Fitting a Minibinder to a Bacterial Methyltransferase Domain

A phenylalanine, the first of a back-to-back pair, sat in a loop of the target, presenting a flat, oily ring to any approaching helix. That target was a bacterial methyltransferase domain-containing protein, possibly just one domain of it, and its partner was a 67-residue minibinder. Every structure and outcome here was computed, with nothing measured at the bench.

The target sequence: MDTIVYLKNMLRDKQVASFTPTSIFGIKKVCDKIDFRKKNVIIEYGPGTGVFTRYLLDNLTPDSTIILIERNVEFVNILQNAFRDPRLVIYHESAENVVELLARSSIKNADYIISGIPFSFLPHPLRNTIVKKSAECLRPGGKFLAYQTFFQLDKFLKDYLDMHFKKVRTEFCIRNAPPIRIFEAIK

The starting binder: MLTPAQREKIVATAQQFKQYVEAKTKYVGLSEEDKQEAKDAFLDFMGALFGEENLSAIEEIFNEVMK

The predicted pose of the binder on its target:
């Protein structure tokens, strides 16, 4: 009950979204880890107004799919109005339901998951559940890609990635303002 | 010796850190230990970027922003 109230209030706070900031520099560094030359199934958590989503759509093949999972209904409405692309599926849901949402889309595995979720603001059980289910949804060799400001602690994201993924790489994007840390977790 | 552009970037980044601490305290809570660890990560990163010889100046800017 208290968790639901916290999540609702936190997800509506625009200030919280600023702690997973992205710029064209950050988007390009994340997308360098994606093979756009083939058919892809990509899941995006917390797309917000769709800045990253637009970059993905501009680079994906016509037979690819993007699944957006967005908890904030205001962003869902913005995304639905901003995009008219047959490759795009939008769910007003929590990322903890990702396994069920893939099944609803008749998709077995994702190739990539890209996360703009503010993990340091989630309770511990929810962080673990989202990361665990993300690993379950990915094909072998698939990647969970995430970004956040560089000063956010490992205990809020990286430790969960290390727990559920075969290999985790990190790097910085110093041209981003503020600088961000990028995570590449490989199943 | 920090340039004006470097100083501006340190100020802006420290302001984002302050907002993060405020928001995390508001919604989740932030222990003093975790706050100090995050401050240490901030200073270590900014020192690596802008030079260890500038750490005193960087920390002075950080402390001024955090007031």
């Amino acid at each position: 009950m208290d968790t639901i109230v916290y999540l609702k209030n936190m997800l509506r706070d625009k200030q919280v979204a600023s702690f997973t900031p992205t710029s064209i520099f950050g988007i390009k560094k994340v997308c360098d880890k994606i093979d756009f030359r083939k058919k892809n199934v990509i899941i995006e958590y917390g797309p917000g107004t769709g800045v990253f989503t637009r970059y993905l759509l501009d680079n994906l093949t016509p037979d690819s799919t993007i699944i957006l999972i967005e908890r904030n209904v205001e962003f869902v409405n913005i995304l639905q109005n901003a995009f008219r692309d047959p490759r795009l599926v939008i769910y007003h849901e929590s990322a903890e339901n990702v396994v069920e949402l893939l099944a609803r889309s008749s998709i077995k595995n994702a190739d990539y998951i890209i996360s703009g979720i503010p993990f340091s603001f989630l309770p511990h059980p929810l962080r673990n559940t989202i990361v665990k289910k993300s690993a379950e949804c990915l094909r072998p060799g698939g990647k969970f890609l995430a970004y956040q400001t560089f000063f956010q602690l490992d205990k809020f994201l990286k430790d969960y990635l290390d727990m559920h993924f075969k290999k985790v790489r990190t790097e910085f994007c110093i041209r981003n303002a503020p600088p961000i840390r990028i995570f590449e977790a490989i199943k | 010796m920090l340039t004006p552009a470097q100083r501006e970037k340190i100020v802006a980044t420290a302001q984002q850190f302050k907002q993060y601490v405020e928001a995390k305290t508001k919604y989740v809570g932030l222990s003093e230990e975790d706050k100090q660890e995050a401050k240490d990560a901030f200073l270590d990163f900014m020192g690596a970027l802008f030079g260890e010889e500038n750490l005193s100046a960087i920390e002075e800017i950080f402390n001024e922003v955090m007031k």

The binder met the site with two helices and the loop between them. At each step, a script made a few swaps in the template, meaning the best design so far.

The first step was K9L+Y27L+L49Y. The binder's Lys9, on helix 1, had hydrogen-bonded to the backbone of target Ile174, while Leu49, on helix 2, leaned on that same residue. Tyr27, in the binder's loop, had touched the target's Met10, Asp13 and Val16, hydrogen-bonding to Asp13. Predicted affinity was far lower, and the starting design stayed. No reliable pose emerged, so lost polar contacts were only a possible explanation.

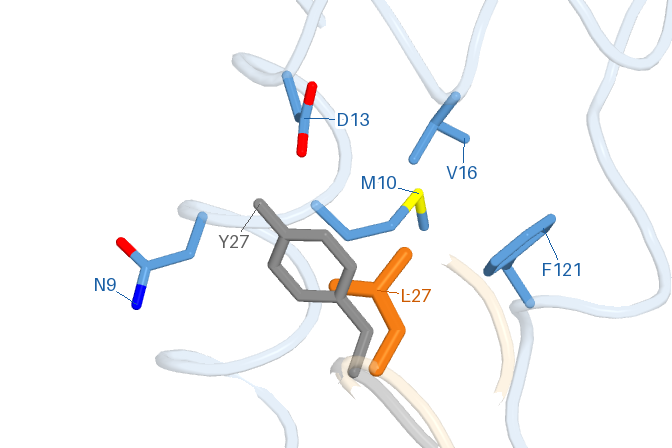
Y27L is overlaid on the earlier pose, with the old side chain gray, the new one orange, and target residues including Met10, Asp13 and Val16 blue. Dashes in these pictures mark polar contacts in a single prediction; the description keeps to bonds found in a majority of the models.

Step two, Q19E+Y27F+E37L, revisited that tyrosine along with Gln19 on helix 1, which rested on target Phe19, and Glu37 on helix 2, which rested on target Leu153. The variant underperformed badly in silico. All three new residues kept their packing, and Glu19 and Phe27 made backbone hydrogen bonds to the target's Gln15 and Tyr6, respectively. The bond to target Asp13 vanished with the hydroxyl, but the contacts hardly explained so large a drop.

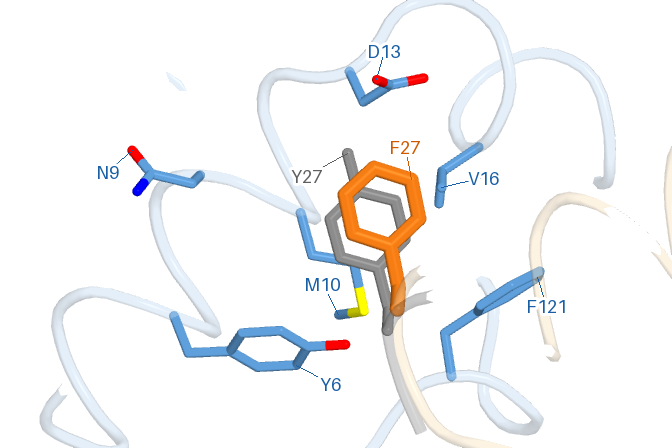
Y27F is shown among target Tyr6, Met10, Asp13 and Val16.

Next came E37W+F45L, altering the glutamate beside target Leu153 and a helix 2 ring that lay against the target's Phe150, Phe172 and Pro179. The result was a much lower predicted affinity. Trp37 still touched Leu153, but Leu45 no longer reached Phe172, and packing thinned elsewhere. Leucine may have been too short, though the bulky tryptophan could have shared the blame.

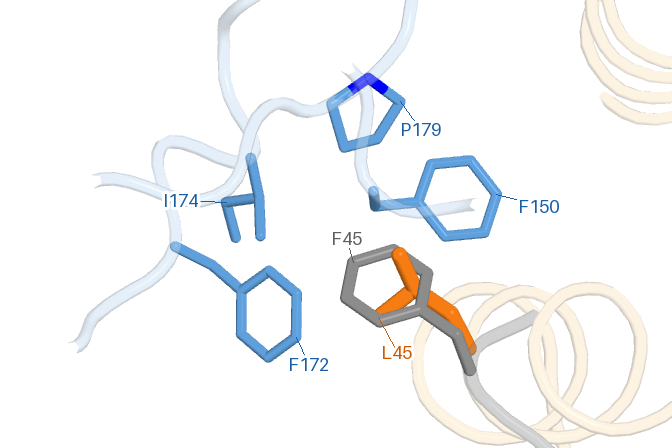
F45L is shown with target Phe150, Phe172, Ile174 and Pro179.

Step four, F17E+E37V+F45I, changed those two positions again, plus the binder's Phe17, which met target Phe151 from helix 1. It underperformed in silico by a wide margin and could not be placed with confidence. Burying a carboxylate against an aromatic ring is usually costly, which made Glu17 a reasonable suspect.

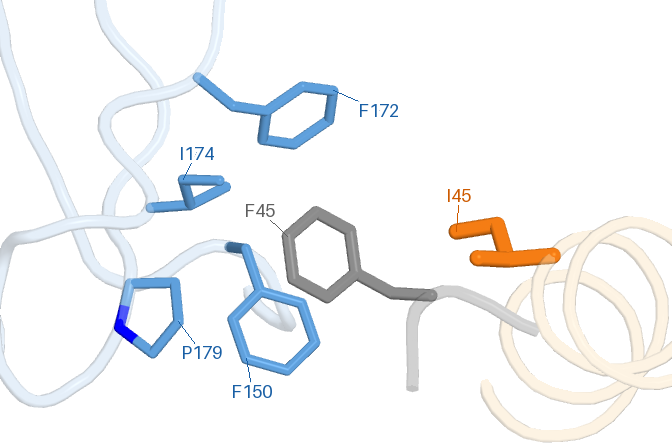
F45I is overlaid on the earlier pose near target Phe150, Phe172 and Pro179.

In step five, Q19N+A38V shortened the glutamine lying on target Phe19 and enlarged a helix 2 alanine that only grazed the target's Phe151 and Leu153. Predicted affinity came out far lower, with no dependable pose. Perhaps asparagine lacked the reach, or valine the room; both also suit a helix less well than the residues they replaced.

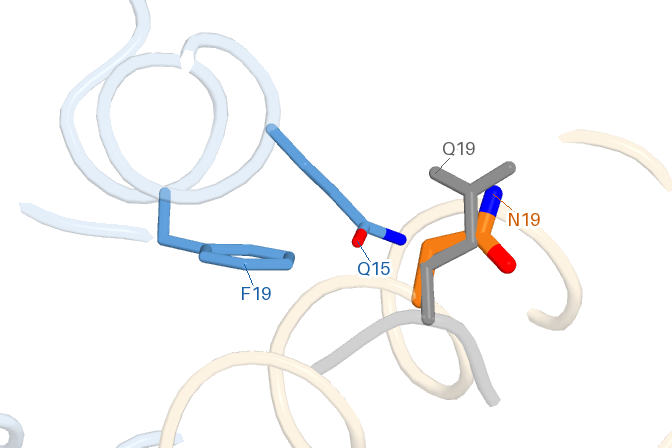
Q19N is overlaid on the earlier pose beside target Gln15 and Phe19.

Step six was Y20R+K24T+M46Y. On helix 1, Tyr20 had nestled among the target's Phe19, Ser120, Phe121, Phe151 and Gln152, hydrogen-bonding to Ser120. The binder's Lys24 had bonded to that serine's backbone and touched target Phe121 and Phe156, while Met46 on helix 2 met target Phe150. In silico, this variant greatly underperformed the template. Its placement was uncertain, but a charged arginine plausibly made a poor substitute for a ring among three phenylalanines.

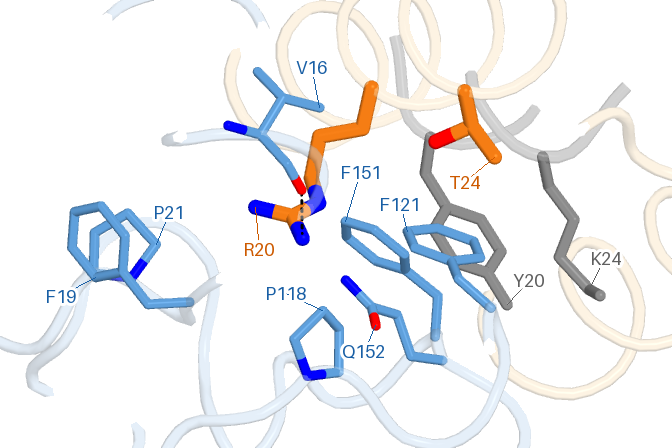
Y20R+K24T is shown with target Phe19, Phe121, Phe151 and Gln152.

Y20W+V28S+D34F followed. Besides Tyr20, it replaced the binder's Val28, a loop residue touching target Phe121, and Asp34 on helix 2, which touched target Leu153 and formed a salt bridge with target Lys155. Predicted affinity was much lower, and no clear pose resulted. Phenylalanine could not have kept the salt bridge, and tryptophan may have been too large for the tyrosine's niche.

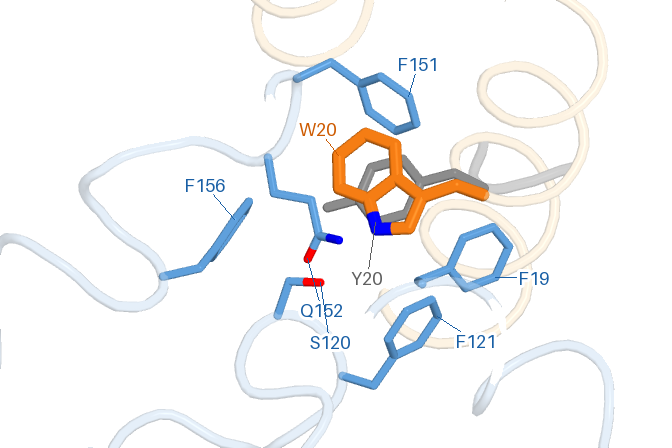
Y20W is overlaid on the earlier pose among target Phe19, Ser120, Phe121 and Phe151.

Step eight, K9Y+A38W+F42L, involved the lysine bonded to target Ile174, the alanine near target Phe151 and Leu153, and Phe42 on helix 2, which pressed against target Phe150. The design underperformed heavily in silico, leaving no trustworthy contacts to read. Crowding at binder position 38 and the missing ring at 42 were both plausible causes.

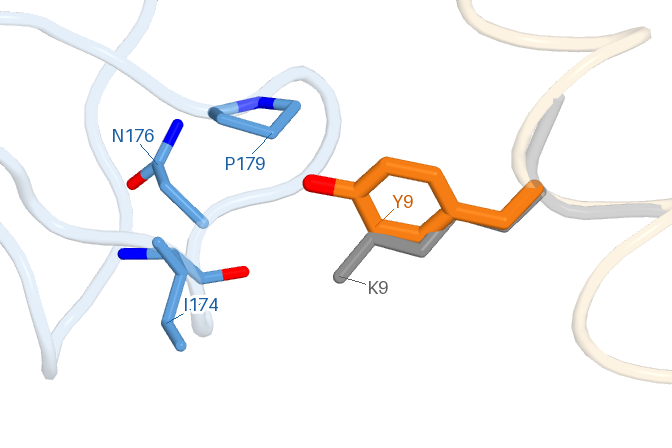
K9Y is overlaid on the earlier pose near target Ile174, Asn176 and Pro179.

Step nine, still on the starting design, was T13N+Q19I+K24E, all on helix 1. Thr13 had touched target Phe150, Gln19 had touched target Phe19, and Lys24 had bonded to target Ser120 while lying near the like charge of target Arg127. Predicted affinity fell a long way, and the pose was unresolved. Glutamate might have been expected to suit the arginine, but it could not donate a hydrogen bond as lysine did, which may have mattered more.

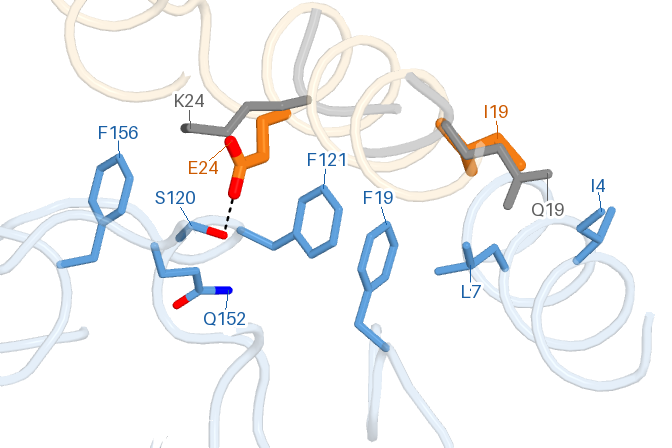
K24E+Q19I is shown with target Phe19, Ser120, Phe121 and Phe156.

In step ten, T13S+V28G trimmed the threonine on target Phe150 and the loop valine on target Phe121. This design outperformed the start in silico and became the template. Ser13 still met Phe150, whereas Gly28 merely brushed target Tyr6. Elsewhere, the binder's Gln16 reached target Phe19, its Lys26 bonded to target Gln15, and its Tyr27 bonded to the backbone of target Asn9, although Lys24 left target Phe156. Glycine may have let the loop resettle, but neither swap was tested alone.

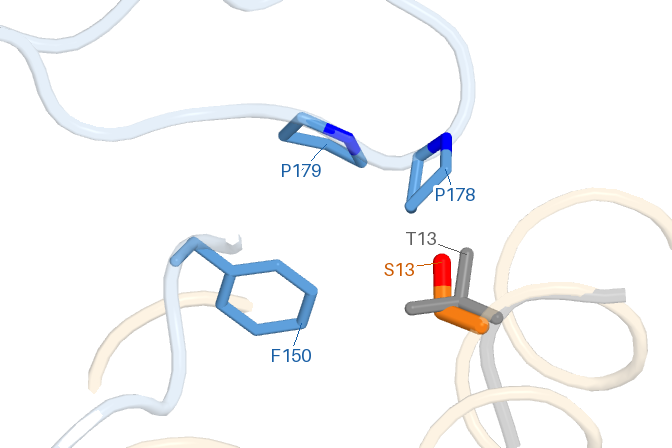
T13S is shown beside target Phe150, Pro178 and Pro179.

Step eleven applied Y27F+E37Q+F45M. In the new template, Tyr27 hydrogen-bonded to target Asn9 and Asp13, Glu37 lay on target Leu153, and Phe45 contacted target Phe150, Phe172, Ile174 and Pro179. Predicted affinity was essentially unchanged, so the swaps were not kept. Phe27 retained the packing without those two bonds, Gln37 stayed on Leu153, and Met45 held Phe150 and Phe172. The hydroxyl thus seemed dispensable here, and methionine's reach to Phe172, which leucine had lacked, may have helped.

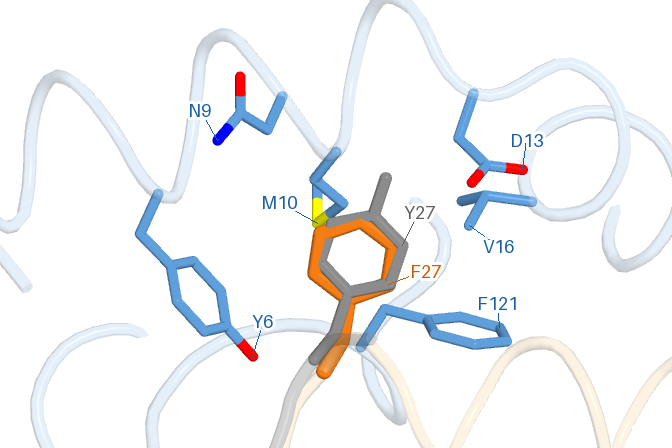
Y27F is shown with target Tyr6, Asn9, Asp13 and Phe121.

Then came A23M+L30S+F42Y. Ala23 on helix 1 had sat against the target's Gln15, Phe19 and Phe121, Leu30 in the loop against target Phe156, and Phe42 against target Phe150. The variant underperformed severely in silico. Met23 added target Val16 and Tyr42 added target Phe151, but Ser30 made no lasting contact, and the binder's Tyr20 lost its hold on target Ser120. The extra bulk may have nudged that tyrosine aside, with the new contacts failing to repay the losses.

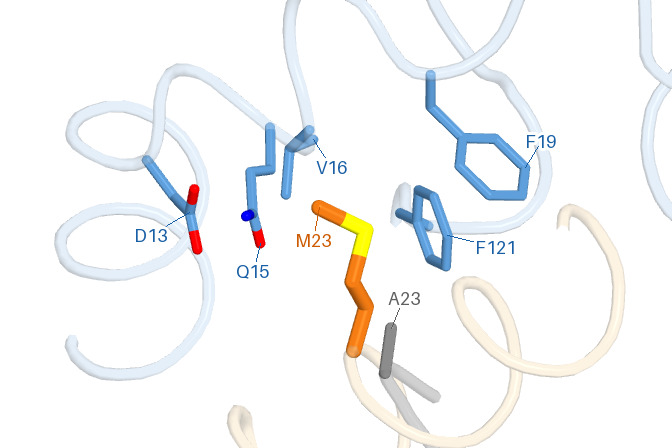
A23M is shown among target Gln15, Val16, Phe19 and Phe121.

Step thirteen, S13M+K24L+F42Q, changed two of the binder's contacts with target Phe150 and the lysine bonded to the backbone of target Ser120. Predicted affinity was far below the template's, and no convincing pose appeared. Like threonine and glutamate before it, leucine lacked lysine's long reach to a hydrogen bond, a possible common thread, though each had come with other swaps.

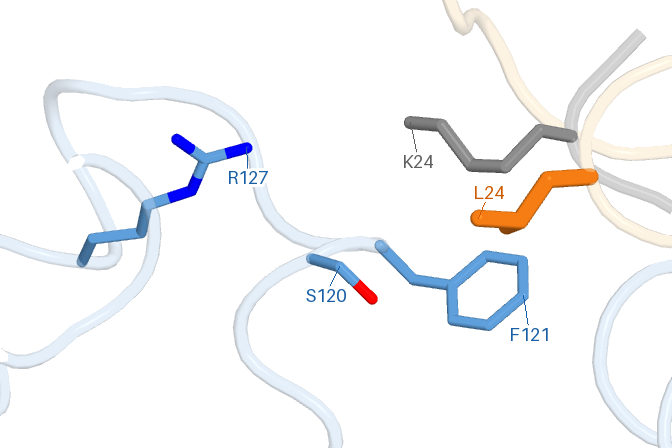
K24L is shown near target Ser120, Phe121 and Arg127.

Step fourteen was Y20Q+A23K, at two binder positions a helical turn apart that both touched the target's Phe19 and Phe121. It underperformed sharply in silico, without a settled pose. Removing a ring and adding a long, charged side chain probably suited this hydrophobic patch poorly.

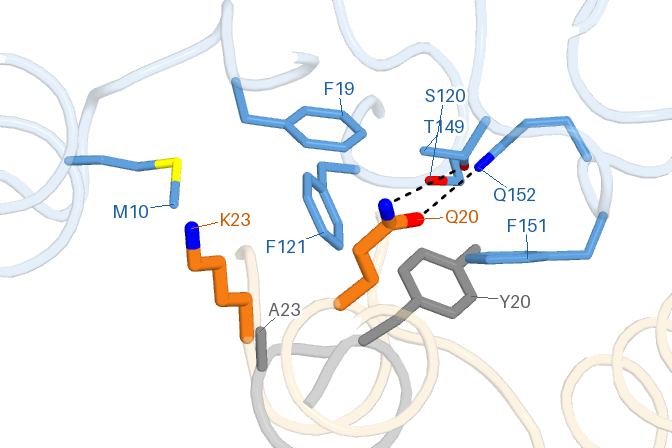
Y20Q+A23K is shown with target Phe19, Ser120, Phe121 and Phe151.

Step fifteen brought E22Q+E37N+A41K. Glu22 on helix 1 had scarcely reached target Gln15; on helix 2, Glu37 had rested on target Leu153 and Ala41 had skimmed target Phe151. Predicted affinity was higher, and all three swaps entered the template. Gln22 had no consistent partner, and Asn37 stayed on Leu153. Lys41 stretched along the target's Phe151, Gln152 and Leu153 and formed a salt bridge with Asp154, despite target Arg181 nearby, while the binder's Phe42 gained Phe151. The lysine offered the most visible explanation, although removing two negative charges could also have contributed.

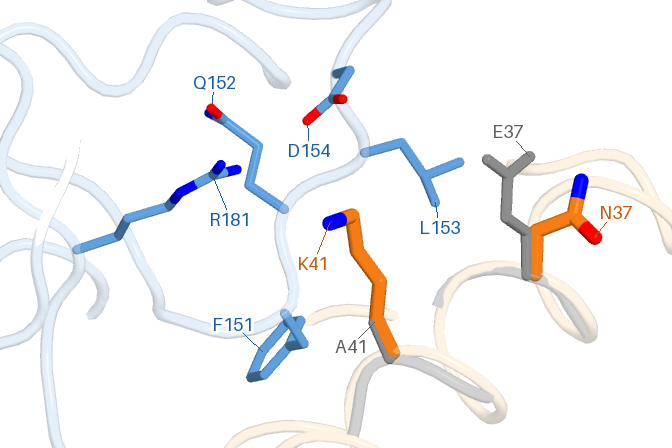
A41K+E37N is shown with target Phe151, Leu153, Asp154 and Arg181.

Step sixteen was K9Q+Q16H+M46F. The binder's Lys9 had bonded to the backbone of target Ile174 and touched target Pro179, its Gln16 had met target Phe19, Phe151 and Pro178, and its Met46 had lain on target Phe150. The variant outperformed the template in silico and replaced it. Gln9 preserved the backbone bond, His16 kept its neighbours and added a hydrogen bond to the backbone of Phe19, and Phe46 set a ring against Phe150. The binder's Tyr20 also gained a bond to target Gln152, while Lys26 lost its bond to target Gln15. Aromatic packing and the new hydrogen bonds may have worked together.

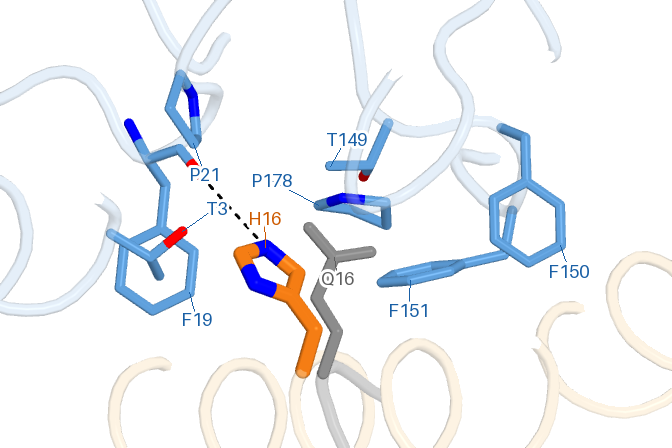
Q16H is shown among target Phe19, Phe151 and Pro178.

That design was the best overall. It carried K9Q+T13S+Q16H+E22Q+V28G+E37N+A41K+M46F, and its predicted affinity was far higher than that of the start, with a confidently modelled interface.

Its sequence: MLTPAQREQIVASAQHFKQYVQAKTKYGGLSEEDKQNAKDKFLDFFGALFGEENLSAIEEIFNEVMK

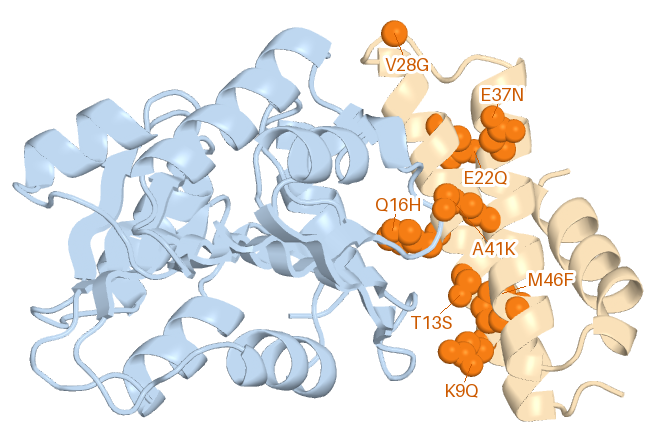
The whole final complex is shown with the target pale blue, the binder pale orange, and side chains that differ from the start as orange spheres.

Because swaps always came in groups, the lessons for single positions remained inferences. Above all, the predictions favored aromatic cover for the target's paired rings: binder Phe42, Phe45 and Phe46 around Phe150, and binder Phe17 and Phe42 on Phe151. Methionine appeared tolerable at position 45. They also favored the binder's Tyr20, with its ring among target Phe19, Phe121 and Phe151 and its hydrogen bonds to target Ser120 and Gln152.

Around that core, the predictions favored binder residues able to hydrogen-bond to the target's backbone, namely Gln9, His16 and Lys24, along with salt bridges from Asp34 to target Lys155 and from Lys41 to target Asp154. Leucines at binder positions 30 and 49 covered target Phe156 and Ile174, while positions 13, 23, 28 and 38 were small and position 37 was polar. The combinations to avoid, by these predictions, included those that replaced the binder's Gln19, Tyr20, Lys24 or Phe42, enlarged its alanines at 23 or 38, made position 37 hydrophobic, or put a charge in place of a core aromatic ring.